# Nanobody variants at a helical face of a Lactobacillus DUF4160 protein

A glutamine flanked by tyrosines and a leucine marks the binding site studied on this DUF4160 domain-containing protein from Lactobacillus. The site is mostly helical, with a strand alongside. The binder was a 121-residue nanobody (VHH), numbered sequentially. All structures and binding effects described here were computed, and none was measured.

Target sequence: MPKLFMIGAFAIYFWSNESGEPVHVHVAPKRPSSHSVKFWITQDGQVVLANNNLHLSQHEINFLSRYISLQTKYICEKWKEQFGELTFYC

Starting nanobody: QVQLQESGGGLVQPGGSLRLSCAASGRITRYHLDSWFRQAPGKEREFVAVANSGGDKTFYADSVQGRFTVSRDDAKNTVYLQMNSLKPEDTAVYYCAIQLFGVPDGSEEYWGQGTQVTVSS

Structure prediction before any mutation:
Amino acid sequence: MPKLFMIGAFAIYFWSNESGEPVHVHVAPKRPSSHSVKFWITQDGQVVLANNNLHLSQHEINFLSRYISLQTKYICEKWKEQFGELTFYC
Amino acid sequence: QVQLQESGGGLVQPGGSLRLSCAASGRITRYHLDSWFRQAPGKEREFVAVANSGGDKTFYADSVQGRFTVSRDDAKNTVYLQMNSLKPEDTAVYYCAIQLFGVPDGSEEYWGQGTQVTVSS
């Protein structure tokens, strides 16, 4: 499972079995988990909330979204390295 | 290893300006984030600003939005925080930090020792 980076105590990652899926990342406390927040990475390099299964506050979601958006090029590079192609939900 | 050294702090009147510098030594990865935090006496350290390695994307705390600007000079390996329209509430020790990506542990974070900014009439 690739771990992309940390934002404070939150791990930002995607699973190694995401082949064929649109580009996205998960967020979980400390380490990757089945219970996470999911964000889509858009074709134009923005970040859109897919679900908030950790029930984080709107302030936390906004902060994470803006922080992740700073590294969308890096995220897409790692996704293409892992799965060979990029597709986007939006 | 990366070492960070802040400079440019000092005493300034309300409404004034200062520019902080953060000089980095060591190897910086292609993908990195340059950030500023601050800590006032008796308070927890708070986020101020962050920029990506290309400088094309930035994010500021609400309390400084429109007054502070983060920028980078890659040739000097130095990050700046331009602080305008300073208020007494901006009084704090300012810290720069860098987060490197594409390293074996996913990311690494380095911090400077801080520089004091005092805004007082």

That glutamine, target Q71, lay against binder L33 and F101. CDR1 also reached target E77, CDR2 covered target F63, R66 and L70, and CDR3 met the strand at target F5 and M6. Each variant was built from, and compared with, the best design to that point, called the reference.

## The strand edge and the CDR2 loop

G106->L in CDR3 was computed to be strongly unfavorable. The glycine had only grazed target K3, L4 and Y74, and the variant could not be placed reliably on the target. The loop may need glycine's flexibility or small size here.

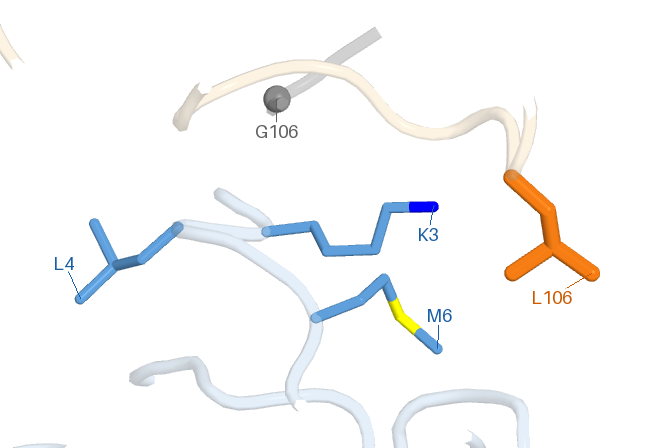
G106->L overlaid on the earlier pose near target K3, L4 and M6, with the old residue gray, the new side chain orange and the target blue. Only one of the repeated predictions is pictured each time, with dashes for its possible hydrogen bonds; the text goes by what most predictions agree on, which may be fewer bonds.

Predicted affinity decreased with K57->S in CDR2. The lysine had lain along target L70 and hydrogen-bonded to target T72 and the backbone of G45 and S69. Serine, probably too short to reach these partners, only brushed L70, and binder H32 lost its backbone bond to target Q71.

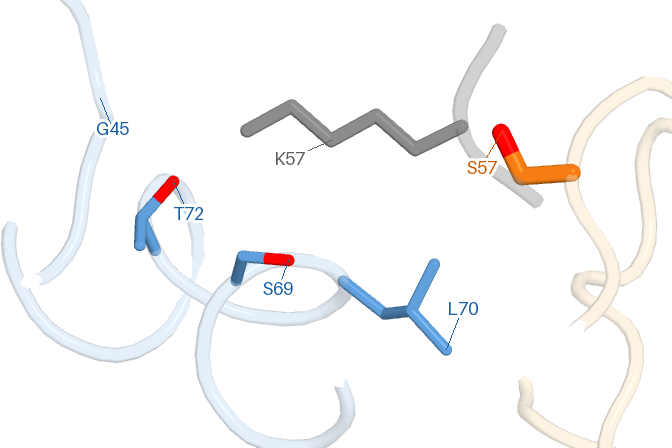
K57->S with target G45, S69, L70 and T72.

S53->D, also in CDR2, outperformed the reference in silico. Serine had made no lasting contact, whereas aspartate formed a hydrogen bond with target Q71. A carboxylate is a good acceptor for a glutamine amide, which plausibly explains the gain. This variant became the reference.

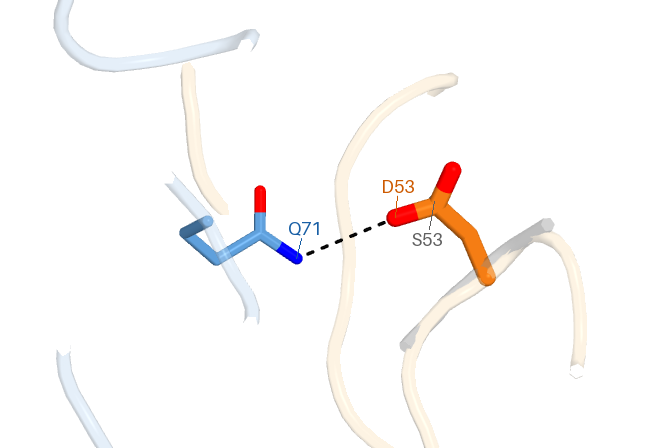
S53->D with target Q71.

## The nonpolar surface and its rim

F59->Y + F101->Y, in CDR2 and CDR3, was computed to be unfavorable. Both rings kept their partners: target F63 and R66 for position 59, and target F5, Q71 and Y74 for position 101. The added hydroxyls gained no bonds, and binder S107 lost its hydrogen bond to the target M6 backbone.

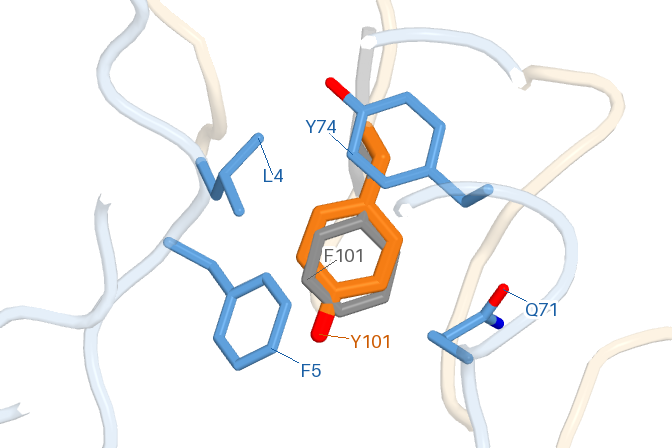
F101->Y with target L4, F5, Q71 and Y74.

With R30->H + F101->T, predicted affinity decreased sharply. Histidine in CDR1 gave up the arginine's salt bridge to target E77. Threonine kept the phenylalanine's neighbors and added a hydrogen bond to target Q71, but binder H32 and D53 lost theirs to that residue, and binder Y31 no longer rested against E77. The cost could not be divided between the changes.

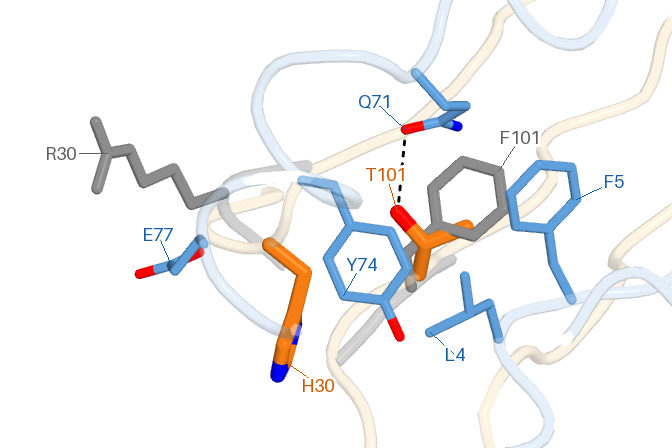
R30->H + F101->T with target L4, F5, Q71, Y74 and E77.

S107->A in CDR3 underperformed in silico. Alanine still touched target F5 but lacked the hydrogen bond to the target M6 backbone, suggesting that the serine hydroxyl helped hold the loop against the strand.

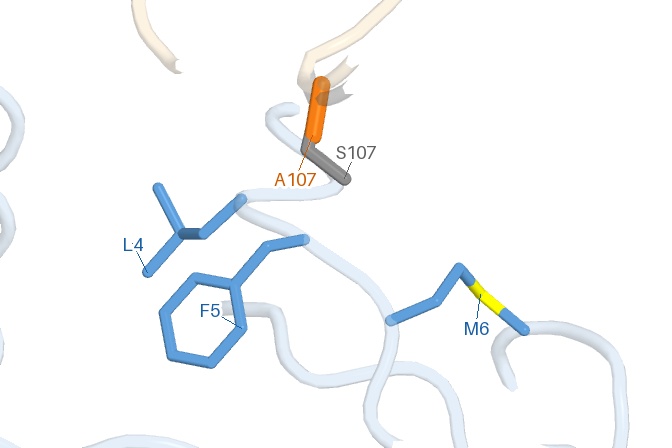
S107->A with target L4, F5 and M6.

A large decrease in predicted affinity followed F59->Q. Glutamine stayed against target R66 but lost target F63, and the bond from binder S107 to target M6 disappeared. A flexible amide was probably a poor replacement for ring-to-ring packing.

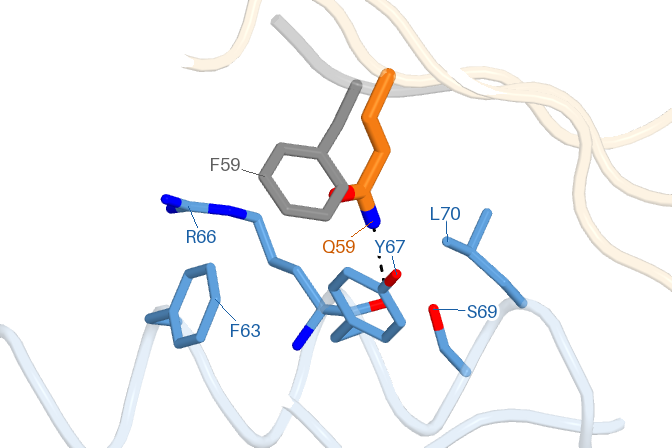
F59->Q with target F63, R66, Y67, S69 and L70.

L33->T + S107->V fell far short of the reference in silico. In CDR1, threonine retained target Q71 but lost the leucine's contacts with target Y67 and L70, although binder V50 gained contact with Y67. Valine touched target F5 but had no hydroxyl to bond to M6. Either loss could have contributed.

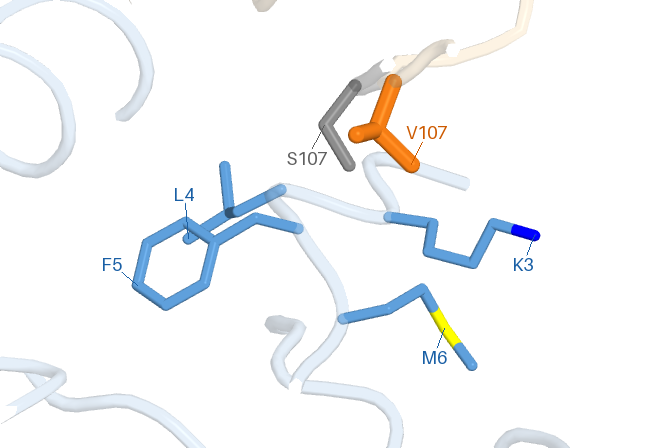
S107->V with target K3, L4, F5 and M6.

L33->F + F101->Y was computed to be unfavorable. F33 added target F5 to the leucine's partners, Y101 hydrogen-bonded to target Q71, and binder V50 and Q99 gained packing against target Y67 and M6, respectively. Against this, binder H32 lost its bond to Q71, Q99 its bond to Y67, and Y31 its packing against target E77. These losses may have outweighed the gains.

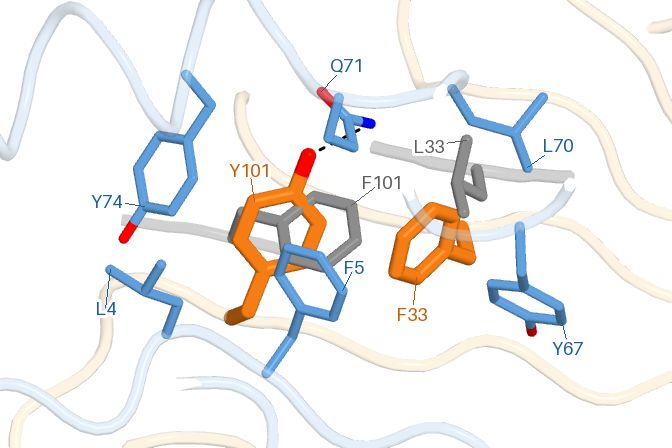
L33->F + F101->Y with target L4, F5, Y67, L70, Q71 and Y74.

F59->Y on its own lowered predicted affinity. The ring still met target F63 and R66, so its direct contacts did not explain the result. As in the earlier variants at this position, binder S107 lost its bond to target M6, which may reflect a small shift of the whole nanobody.

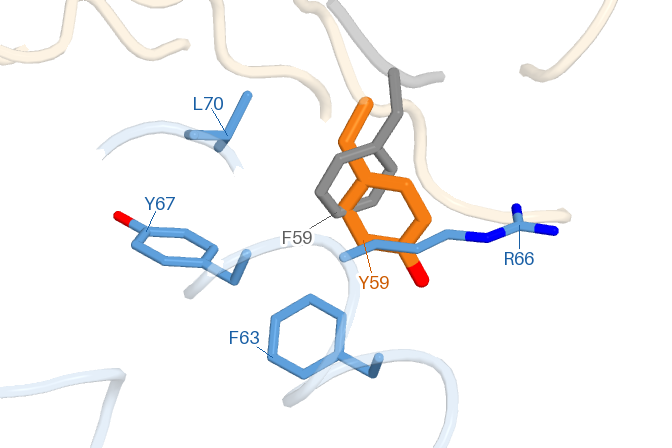
F59->Y with target F63, R66, Y67 and L70.

R30->K + L33->F raised predicted affinity. Lysine did not keep the salt bridge to target E77, but F33 reached target F5 while retaining Y67, L70 and Q71. Binder V50 and framework residue F47 gained contact with Y67, and binder Q99 with target M6, although the hydrogen bonds from Q99 to Y67 and from S107 to M6 were lost. Fuller nonpolar packing was the likely source of the gain, but the changes were not separated. Both were carried into the new reference.

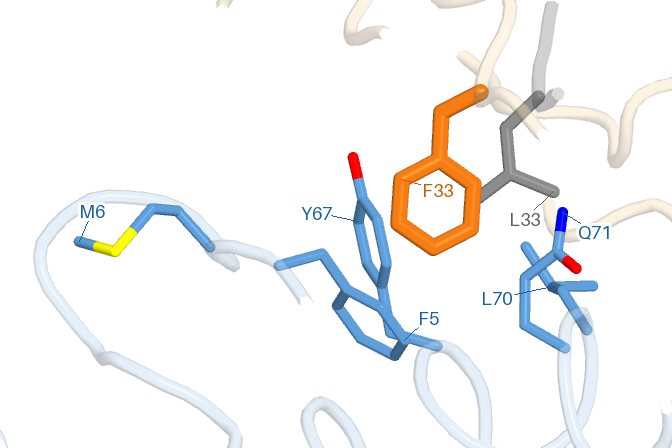
L33->F with target F5, M6, Y67, L70 and Q71.

F59->R was computed to be highly unfavorable. In this reference, the phenylalanine touched target F63, R66, Y67 and L70. Arginine lost both aromatic partners, gained a hydrogen bond to target S69 and put a positive charge beside R66, probably a poor exchange. Binder Y31, N52 and S107 also lost contacts.

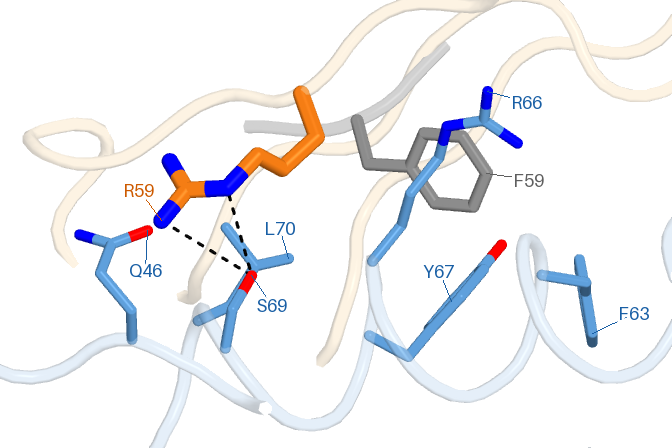
F59->R with target Q46, F63, R66, Y67, S69 and L70.

Y31->V + K57->F underperformed by a wide margin in silico, and no dependable binding geometry emerged. The tyrosine in CDR1 had rested against target Y74 and E77 and hydrogen-bonded to E77, while the lysine had lain along target L70 and bonded to the S69 backbone. Neither new side chain could donate such bonds, but their separate effects were unresolved.

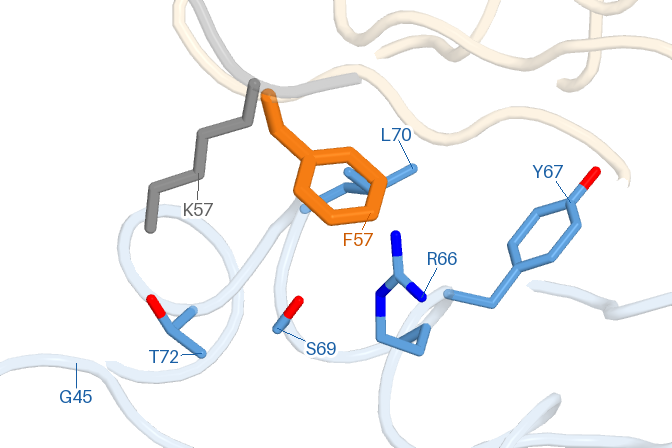
K57->F overlaid on the earlier pose, with target G45, R66, Y67, S69, L70 and T72.

## Around target F5, Y67 and Q71

Predicted affinity increased with F101->L. Leucine touched the same target residues, F5, Q71 and Y74, so the contacts alone did not account for the difference. A smaller nonpolar side chain may have fitted better now that binder F33 also met F5. The change was kept in the reference.

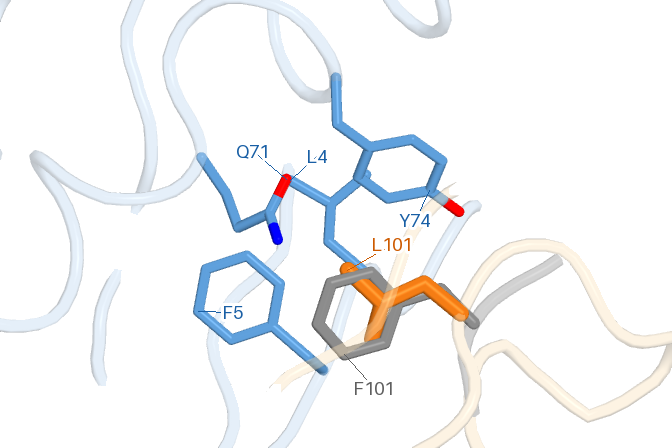
F101->L with target L4, F5, Q71 and Y74.

F33->L + L101->F, which restored the starting residues at both positions, was computed to be strongly unfavorable. Position 101 kept its partners, but position 33 lost target F5, and binder F47, V50 and F59 all lost target Y67. New contacts from binder Y31 to target Q71 and K73, and a bond from binder Q99 to Y67, apparently did not compensate. Because K30 remained, the result suggested that the lysine was not enough to sustain the earlier gains.

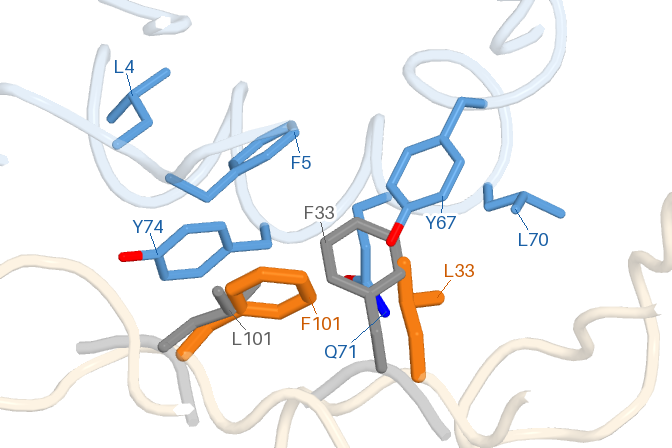
F33->L + L101->F with target L4, F5, Y67, L70, Q71 and Y74.

S35->G in CDR1 left predicted affinity essentially unchanged. Serine had made only a glancing contact with target Y67 and glycine made no persistent one, so there was probably little to lose. The reference kept its serine.

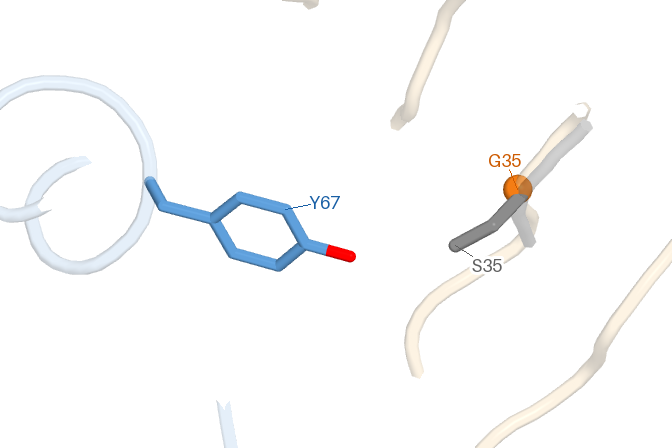
S35->G with target Y67.

F33->N underperformed in silico. Asparagine stayed against target Y67 and Q71 and hydrogen-bonded to Q71, but lost target F5 and L70. Binder F47 and V50 also lost Y67, and Q99 its packing against target M6, while binder Y31 and K57 gained contacts. A small polar residue seemed less able to fill this largely nonpolar space.

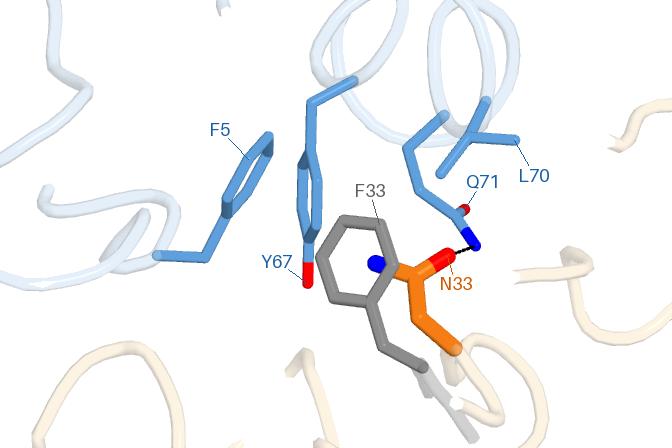
F33->N with target F5, Y67, L70 and Q71.

S35->N performed about as well as the reference in silico. Asparagine formed a hydrogen bond to target Y67, whose benefit may have been offset by the cost of displacing water from both groups. The change was not adopted.

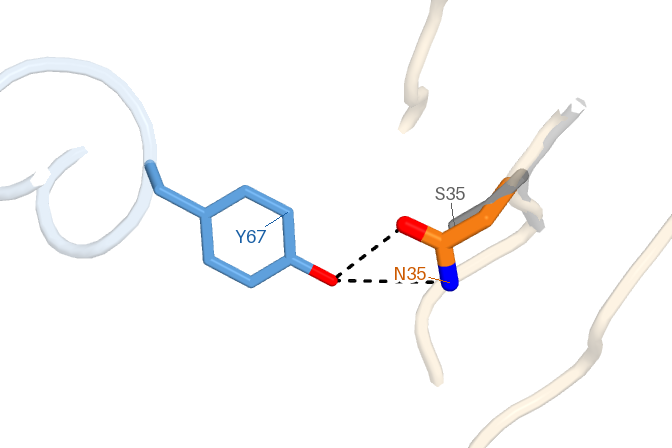
S35->N with target Y67.

## The resulting interface

The best design overall carried R30->K + L33->F + S53->D + F101->L. Its predicted affinity was far higher than that of the starting nanobody, and its interface was modelled with confidence.

Final nanobody: QVQLQESGGGLVQPGGSLRLSCAASGRITKYHFDSWFRQAPGKEREFVAVANDGGDKTFYADSVQGRFTVSRDDAKNTVYLQMNSLKPEDTAVYYCAIQLLGVPDGSEEYWGQGTQVTVSS

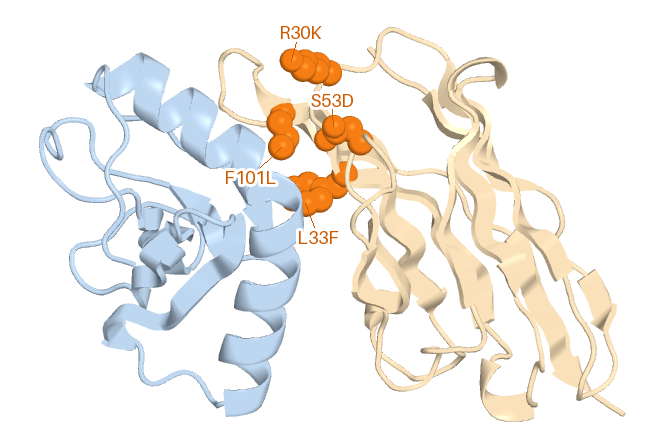
The final complex, with the target pale blue, the nanobody pale orange and side chains that differ from the start as orange spheres.

The predictions favored nonpolar coverage of target F5, F63, Y67, L70 and Y74. On the binder, this meant phenylalanine at 33 to span F5, Y67, L70 and Q71, leucine at 101 against F5 and Y74, and phenylalanine at 59 against F63, with F47 and V50 completing the packing around Y67.

Around this core, the models favored an acceptor for target Q71, supplied by binder D53, and a long donor at 57, where lysine reached target S69 and T72. Binder Y31 bonded to target E77, though it was never varied alone. Serine was preferred to alanine at 107, even though its bond to target M6 was absent from the final model. The salt bridge from position 30 was not essential, and position 35 tolerated both glycine and asparagine.

The predictions argued against leucine in place of binder G106, a short side chain at 57, small polar residues at 33, and tyrosine, glutamine or arginine at 59. New hydrogen bonds did not raise predicted affinity where they came at the expense of nonpolar packing.